# Minibinder variants against a Flavobacterium YbgC/YbaW family acyl-CoA thioester hydrolase

Target hydrolase sequence: MHLFVYKCWLLLRSIFRPRLTDFSAIVTHTYWVTPFDLDEYFHMNNARYLNYMELGRFDLVIRSGFFRYAFKHKIMAPVVNTTIVYRRSLQLFQKFTVSNQLVYWDEHKLFVESVITRKGKLYCVALKELRMVQKGKATPLDTVMQGMGISLPELPFSSELIQDKQALIKQLLRHAEQKFEGRND

Starting minibinder, 92 residues: GPDLSGFTQEDALMAVEYLIKFFYEDFPQNPRIEAKAQALLAKYKAKVAATDDSDPEGLLRTALELVNDLFALAFEGMIEAAEAEARAGHHH

The two are predicted to dock like this:
């Protein structure tokens, strides 16, 4: 229930907010841990960190103008992988901040960093890869940005960091496939 | 105050479609509730199409009406689920 309320609020509120012109901007929101967010140990459930990060990423996508452009041109930007690190646990009624930022792009792919902080300390960080798809076919990000009349800035993450993440993902997929597809015992 | 000067029919249609999408993501589905949600989608798409871009307040009102109807549908679905759970616990 309360996540649906936040989604409706962010969507409708975005209609009244000015469009972001800086595509490296950090989008920030503040929430409190509710009883509905807790696990059996009375800490925020690990899946809830992702849910709150998704709210902030949604607002970033809307306010950047990309959401409207993608709707008009029938472009989808699915999340194809997520890396998440849980550093500190949030407890009931604690106030926390969710921040989202575009941190890397190339011709084909877009990366968003989501960070949860409280009182200046890191609680959780995630890195999400998005791919552009138009009419069921992969579409170059460069083409989309040129269509919007936008020159993307240099972003903070190196291509080496992104390559390392993708290499790990490939190994994970290979191990999972080998475990189940080759087993007929 | 809110600035509605840039709010168009296309923006309202986008809002209607995403509000329905959020409803599907956040609430349990059954065939009856899903059918009602699809009927709301069709109803509000038609209302947006009937509202001129020169009336951004009417477009916003249409989106807010959908939010209200989705809350009512969400409560209906939760009551229905609670009743079904109670019957499953005590059959006789």
């Amino acid at each position: 229930m309360h996540l649906f309320v936040y989604k409706c609020w962010l969507l409708l509120r975005s209609i009244f907010r000015p469009r972001l012109t800086d595509f490296s901007a950090i989008v920030t929101h503040t929430y409190w841990v509710t009883p509905f967010d807790l696990d059996e140990y009375f800490h925020m459930n690990n899946a809830r960190y992702l849910n709150y990060m998704e709210l902030g990423r949604f607002d970033l996508v809307i306010r950047s103008g990309f959401f409207r452009y993608a709707f008009k041109h029938k472009i989808m930007a699915p999340v194809v992988n997520t890396t998440i690190v849980y550093r500190r646990s949030l407890q009931l009624f604690q106030k926390f901040t969710v921040s989202n930022q575009l941190v890397y792009w190339d011709e084909h792919k877009l990366f968003v960093e989501s960070v949860i902080t409280r009182k200046g300390k890191l609680y959780c960080v995630a890195l999400k890869e998005l791919r552009m798809v138009q009419k069921g076919k992969a579409t170059p990000l460069d083409t989309v940005m040129q269509g919007m009349g936008i020159s993307l800035p240099e972003l903070p993450f190196s291509s080496e960091l992104i390559q390392d993440k993708q290499a790990l993902i490939k190994q994970l997929l290979r191990h999972a496939e080998q475990k189940f597809e080759g087993r007929n015992d | 105050g809110p600035d509605l000067s840039g709010f168009t029919q296309e923006d309202a249609l986008m809002a209607v479609e995403y509000l329905i999408k959020f409803f599907y993501e956040d609430f349990p589905q059954n065939p009856r509730i899903e059918a009602k949600a699809q009927a709301l989608l069709a109803k509000y798409k038609a209302k947006v199409a009937a509202t001129d871009d020169s009336d951004p307040e009417g477009l916003l009102r249409t989106a807010l009406e959908l939010v209200n109807d989705l809350f009512a549908l969400a409560f209906e679905g939760m009551i229905e689920a609670a009743e079904a759970e109670a019957r499953a616990g005590h059959h006789h």

The site was largely helical and hydrophobic. It took in the target's N-terminal stretch, including Phe4, Cys8, Leu11, Ile15 and Phe16, and an aromatic group of Phe58, Phe67 and Phe71. Target Lys7 and Arg68 supplied positive charge. The binder engaged mainly through its first helix, supported by loops and its third helix.

All structures and binding effects described here were predicted by computation, not measured. Each round altered the parent, meaning the best binder design up to that point.

## 1. Asp26Tyr

Checked in silico, Asp26Tyr looked like an upgrade. The aspartate, on the first helix, had formed a salt bridge with target Lys7 and a hydrogen bond to the Phe4 backbone. Tyrosine gave up both but still packed against those residues and added target Leu3. The extra hydrophobic contact probably outweighed the polar losses and a new proximity between binder Glu25 and target Glu54. Tyr26 was carried forward.

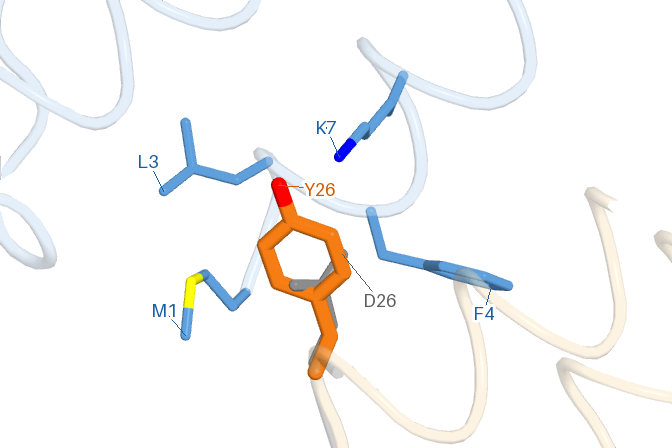
Asp26Tyr, with the old side chain gray, the new one orange, and target Met1, Leu3, Phe4 and Lys7 blue. Throughout, dashed lines are the polar contacts of just the one model drawn; the text goes by what most predictions agree on, which may be fewer bonds.

## 2. Met14Phe, Tyr18Glu and Phe27Trp

Should Met14Phe, Tyr18Glu and Phe27Trp be made together, recognition of the target was predicted to deteriorate sharply. In the parent, Met14 and Tyr18 both lay against target Phe67 and Phe71, while loop residue Phe27 met target Phe4. The variant could not be placed reliably, and no single substitution could be blamed.

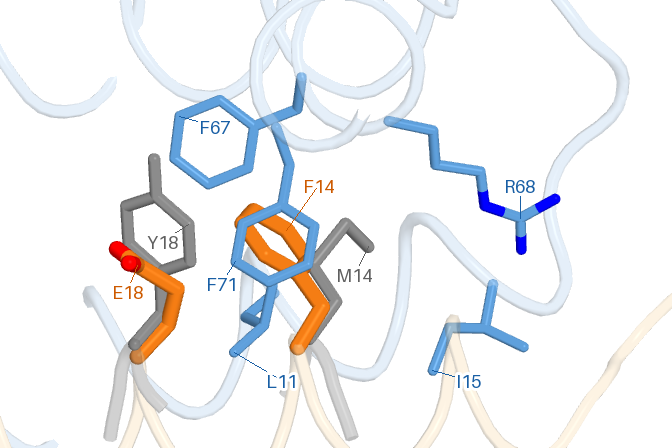
Met14Phe and Tyr18Glu with target Leu11, Ile15, Phe67, Arg68 and Phe71.

## 3. Phe22Ile

Phe22Ile was expected to improve binding, and it was kept. At this first-helix position, isoleucine retained contact with target Phe4, Lys7, Leu11 and Phe58 but lost Cys8. Binder Tyr18 gained target Leu11 and Phe58, and binder Leu64 gained target Leu12, although binder Leu70 left target Phe4. The smaller side chain may have let its neighbours settle closer.

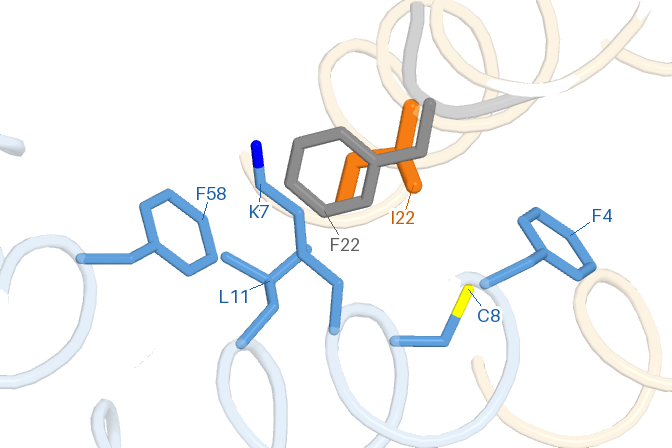
Phe22Ile with target Phe4, Lys7, Cys8, Leu11 and Phe58.

## 4. Tyr18Glu

I'd call Tyr18Glu neutral for predicted binding, and the parent stayed. Glutamate still lay against target Leu11, Phe58 and Phe67 but did not reach target Phe71, and the third helix lost some packing. The aromatic ring appeared dispensable.

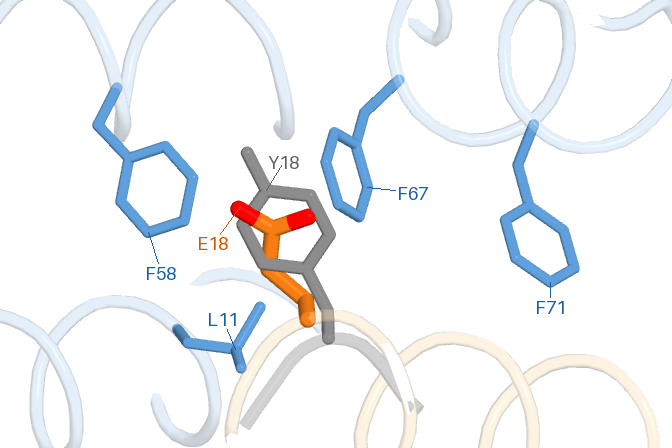
Tyr18Glu with target Leu11, Phe58, Phe67 and Phe71.

## 5. Tyr26Asp

The Tyr26Asp variant was modelled as a far worse binder than the parent. The reversion removed the ring that covered target Leu3, Phe4 and Lys7, and no dependable binding mode emerged. This supported the preference seen in round 1.

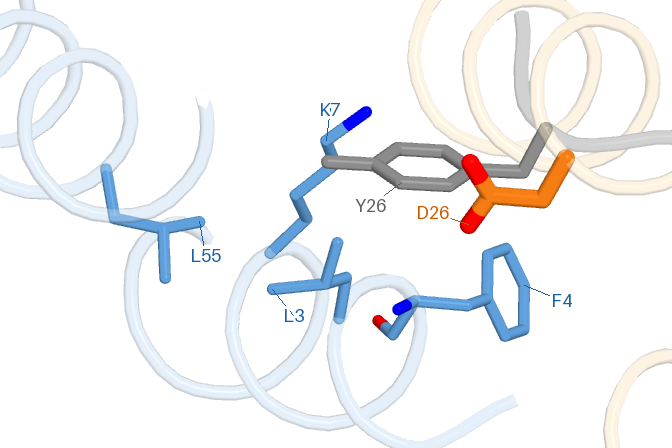
Tyr26Asp with target Leu3, Phe4, Lys7 and Leu55.

## 6. Leu4Val

Checked in silico, Leu4Val looked like a wash and was not kept. Either side chain in this N-terminal loop rested on target Phe16, so the shorter one apparently sufficed.

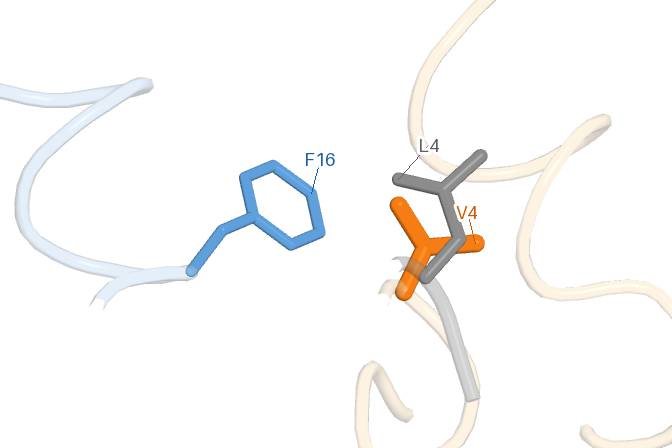
Leu4Val beside target Phe16.

## 7. Ile22Glu

With Ile22Glu, recognition was predicted to deteriorate severely. Isoleucine had sat among target Phe4, Lys7, Leu11 and Phe58, whereas the variant had no trustworthy placement. Burying a carboxylate there probably cost more than pairing with the lysine could repay.

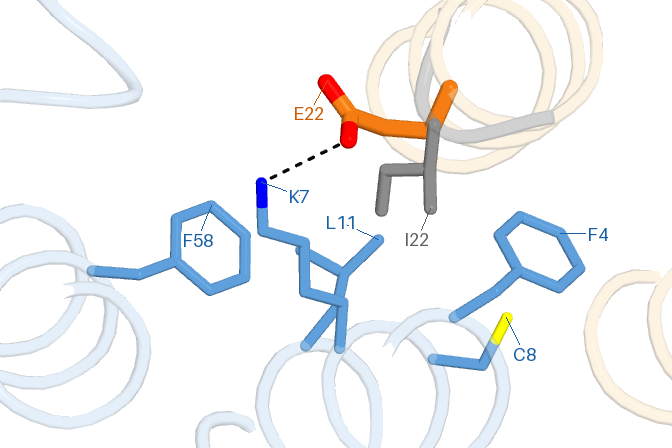
Ile22Glu with target Phe4, Lys7, Cys8, Leu11 and Phe58.

## 8. Lys21Arg

Lys21Arg was expected to leave binding as it was, and lysine stayed. Both side chains only grazed target Phe71 from the first helix, consistent with a peripheral position where exchanging positive residues mattered little.

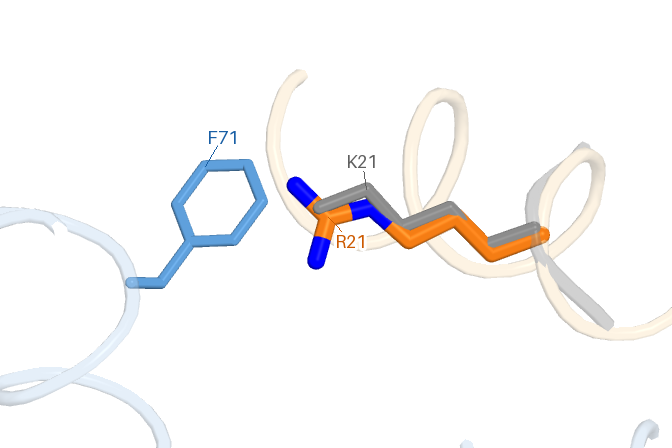
Lys21Arg beside target Phe71.

## 9. Met14Asn

I'd call Met14Asn a heavy loser for predicted binding. Methionine had stretched from the first helix to target Phe67, Arg68 and Phe71. The variant's position was uncertain, but asparagine was plausibly too short and polar to replace that packing.

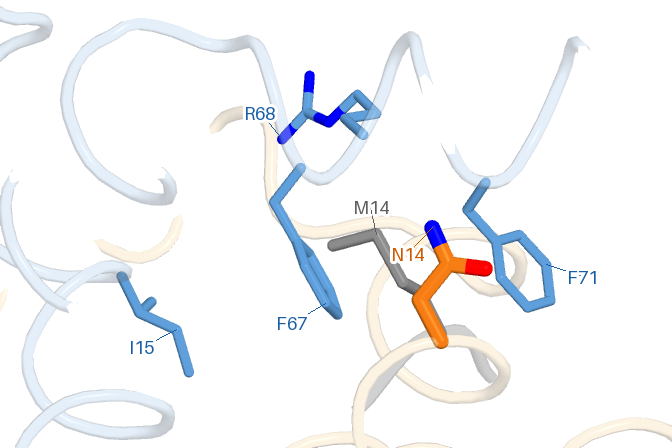
Met14Asn with target Ile15, Phe67, Arg68 and Phe71.

## 10. Leu19Tyr

The Leu19Tyr variant was computed to be a much worse binder than the parent. Tyrosine kept leucine's contacts with target Cys8 and Leu11, adding Leu12 and a hydrogen bond to the Cys8 backbone. However, binder Tyr18 lost target Phe71, and binder Ile22 lost target Leu11. The bulky ring may have unsettled the first helix despite its own gains.

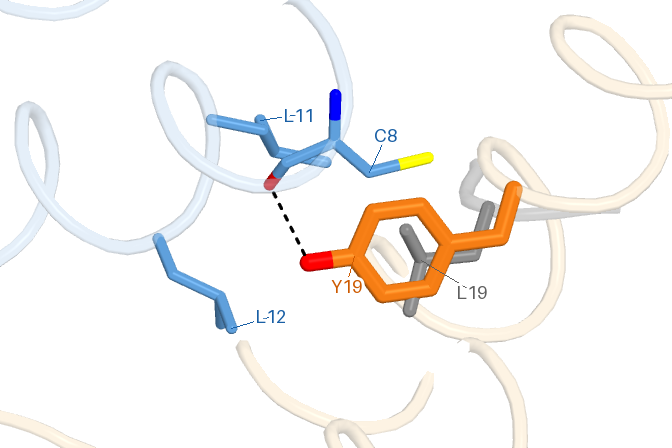
Leu19Tyr with target Cys8, Leu11 and Leu12.

## 11. Ala15Val

Checked in silico, Ala15Val looked like an upgrade and joined the parent. Both residues only brushed target Leu11, Leu12 and Ile15 from the first helix. Binder Phe71 gained target Cys8, while binder Tyr18, Leu64 and Val67 lost some packing. Valine may have filled space better, but the contacts did not clearly explain the gain.

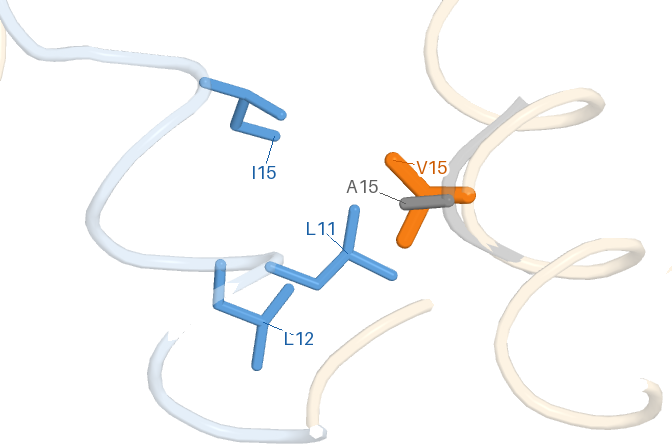
Ala15Val with target Leu11, Leu12 and Ile15.

## 12. Leu4Val

Should Leu4Val be made on the Val15 parent, recognition was predicted to continue essentially unaltered. Contact with target Phe16 again survived the shortening, and leucine was retained.

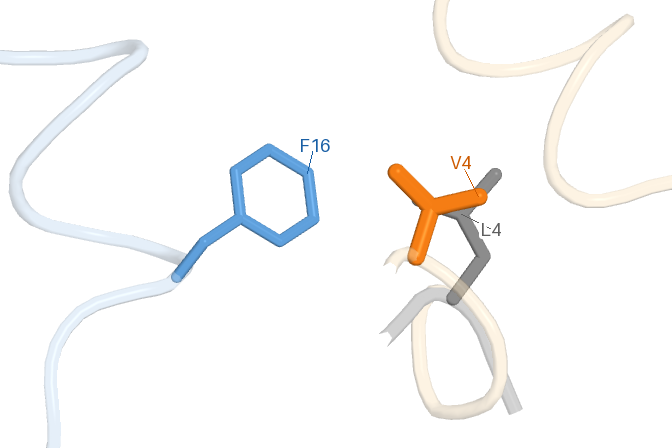
Leu4Val beside target Phe16.

## 13. Met14Arg

Met14Arg was expected to weaken binding greatly. Methionine had packed against target Phe67, Arg68 and Phe71, and no reliable complex was obtained with arginine. Its length was ample, so the likelier problem was a positive charge in a hydrophobic patch beside target Arg68.

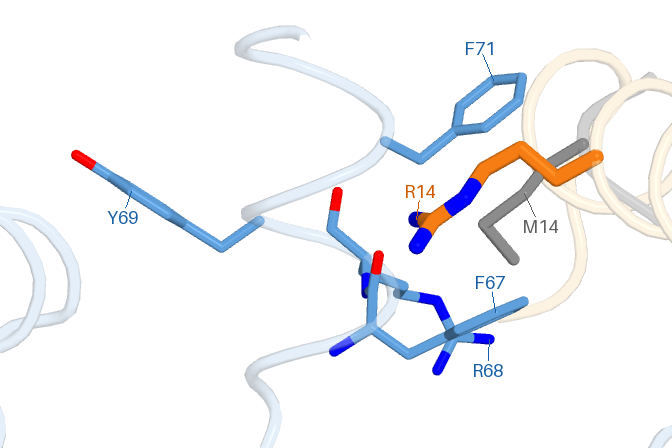
Met14Arg laid onto the parent's pose, with target Phe67, Arg68, Tyr69 and Phe71.

## 14. Tyr18Glu, Phe27Ile and Phe75Asp

I'd call Tyr18Glu, Phe27Ile and Phe75Asp together a winner for predicted binding, and all were carried forward. Binder Glu18 preserved contact with target Leu11, Phe58 and Phe67. Binder Ile27 held target Phe4 but released Met1, and Asp75 on the third helix only skimmed that methionine, where phenylalanine had packed against it. Binder Leu13 gained target Phe71, and binder Ile22 gained target Cys8. Tyr18Glu alone had been neutral on an earlier parent, but the credit here could not be divided.

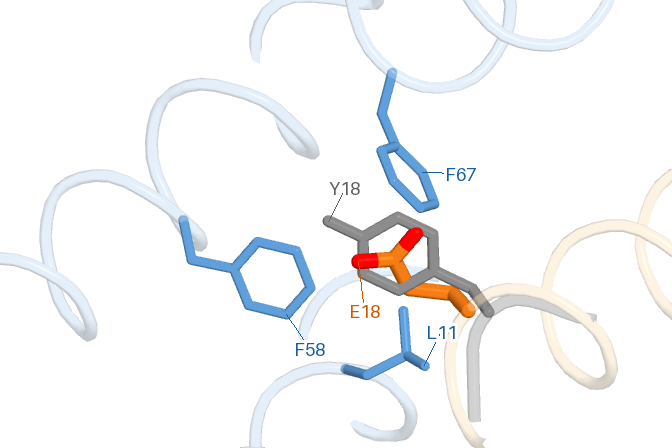
Tyr18Glu with target Leu11, Phe58 and Phe67.

## 15. Glu18Val

The Glu18Val variant was modelled as about as good a binder as the parent, so glutamate stayed. Valine kept target Leu11 and Phe67 and traded Phe58 for Phe71, while the contacts just gained by binder Leu13 and Ile22 lapsed. Position 18 seemed tolerant of quite different chemistries.

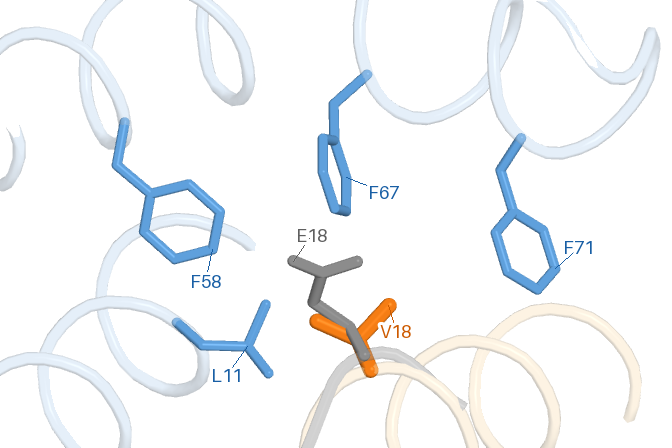
Glu18Val with target Leu11, Phe58, Phe67 and Phe71.

## 16. Ile27Val

Checked in silico, Ile27Val looked like a wash and was not adopted. Both branched side chains reached target Phe4 from the loop, suggesting that isoleucine's extra carbon added little.

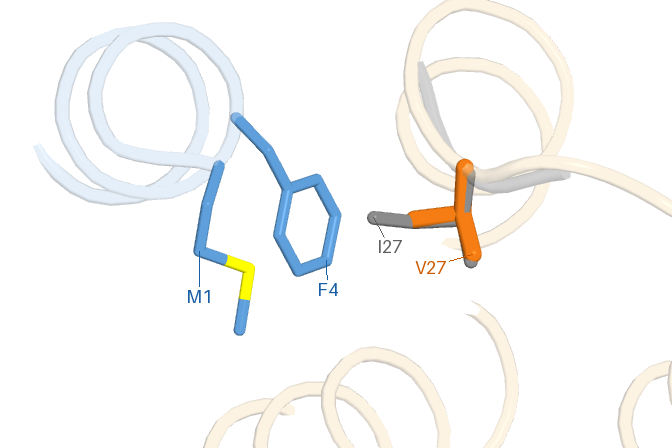
Ile27Val with target Met1 and Phe4.

## 17. Leu60Val

With Leu60Val, recognition was predicted to stay about the same, and leucine remained. Shortening this third-helix residue reduced its packing against target Phe16 to a light touch. The binder's N-terminal loop also covered that ring, which may have cushioned the loss.

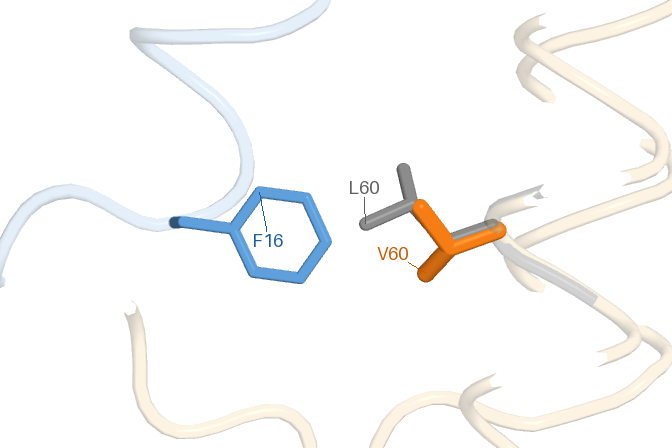
Leu60Val beside target Phe16.

## 18. Glu17Tyr

Glu17Tyr was expected to leave binding much as it was, and it was not kept. Tyrosine met target Phe71 from the first helix as glutamate had, while binder Leu13 lost contact with that ring. Any aromatic benefit may have been offset.

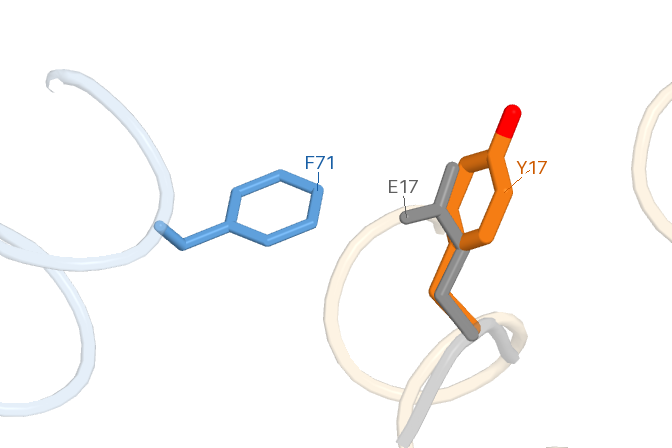
Glu17Tyr beside target Phe71.

## The best design and what the target favors

The best design came from round 14. It carried Ala15Val, Tyr18Glu, Phe22Ile, Asp26Tyr, Phe27Ile and Phe75Asp, and was predicted to bind far better than the start, with a confidently modelled interface.

Final sequence: GPDLSGFTQEDALMVVEELIKIFYEYIPQNPRIEAKAQALLAKYKAKVAATDDSDPEGLLRTALELVNDLFALADEGMIEAAEAEARAGHHH

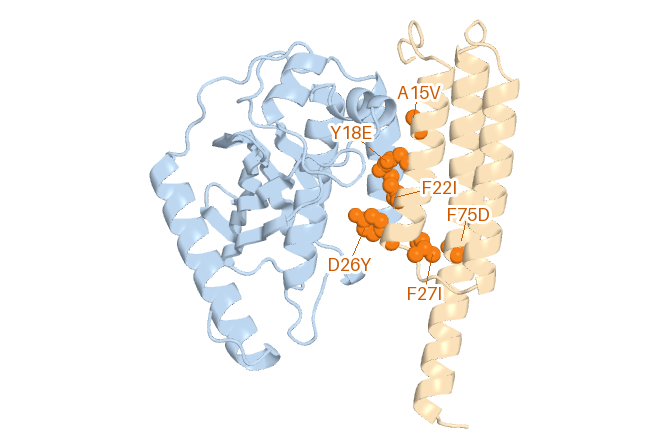
The final complex, with the target pale blue, the binder pale orange and side chains that differ from the start as orange spheres.

The predictions favored a first helix with well-sized hydrophobic side chains at its main contacts. Binder Met14 suited the patch of target Phe67, Arg68 and Phe71, and binder Leu19 suited target Cys8 and Leu11. Isoleucine was preferred to phenylalanine at binder position 22, among target Phe4, Leu11 and Phe58. Valine was preferred to alanine at 15, and tyrosine to aspartate at 26, even at the price of a salt bridge.

Binder Asp11 and Glu25 paired with target Arg68 and Lys7, respectively, and binder Leu64, Val67 and Phe71 covered target Trp9, although none of these was varied. Binder positions 4, 17, 18, 21, 27 and 60 tolerated the single substitutions tried. The predictions argued against polar or charged residues at 14, an acid at 22 or 26, and a large aromatic ring at 19.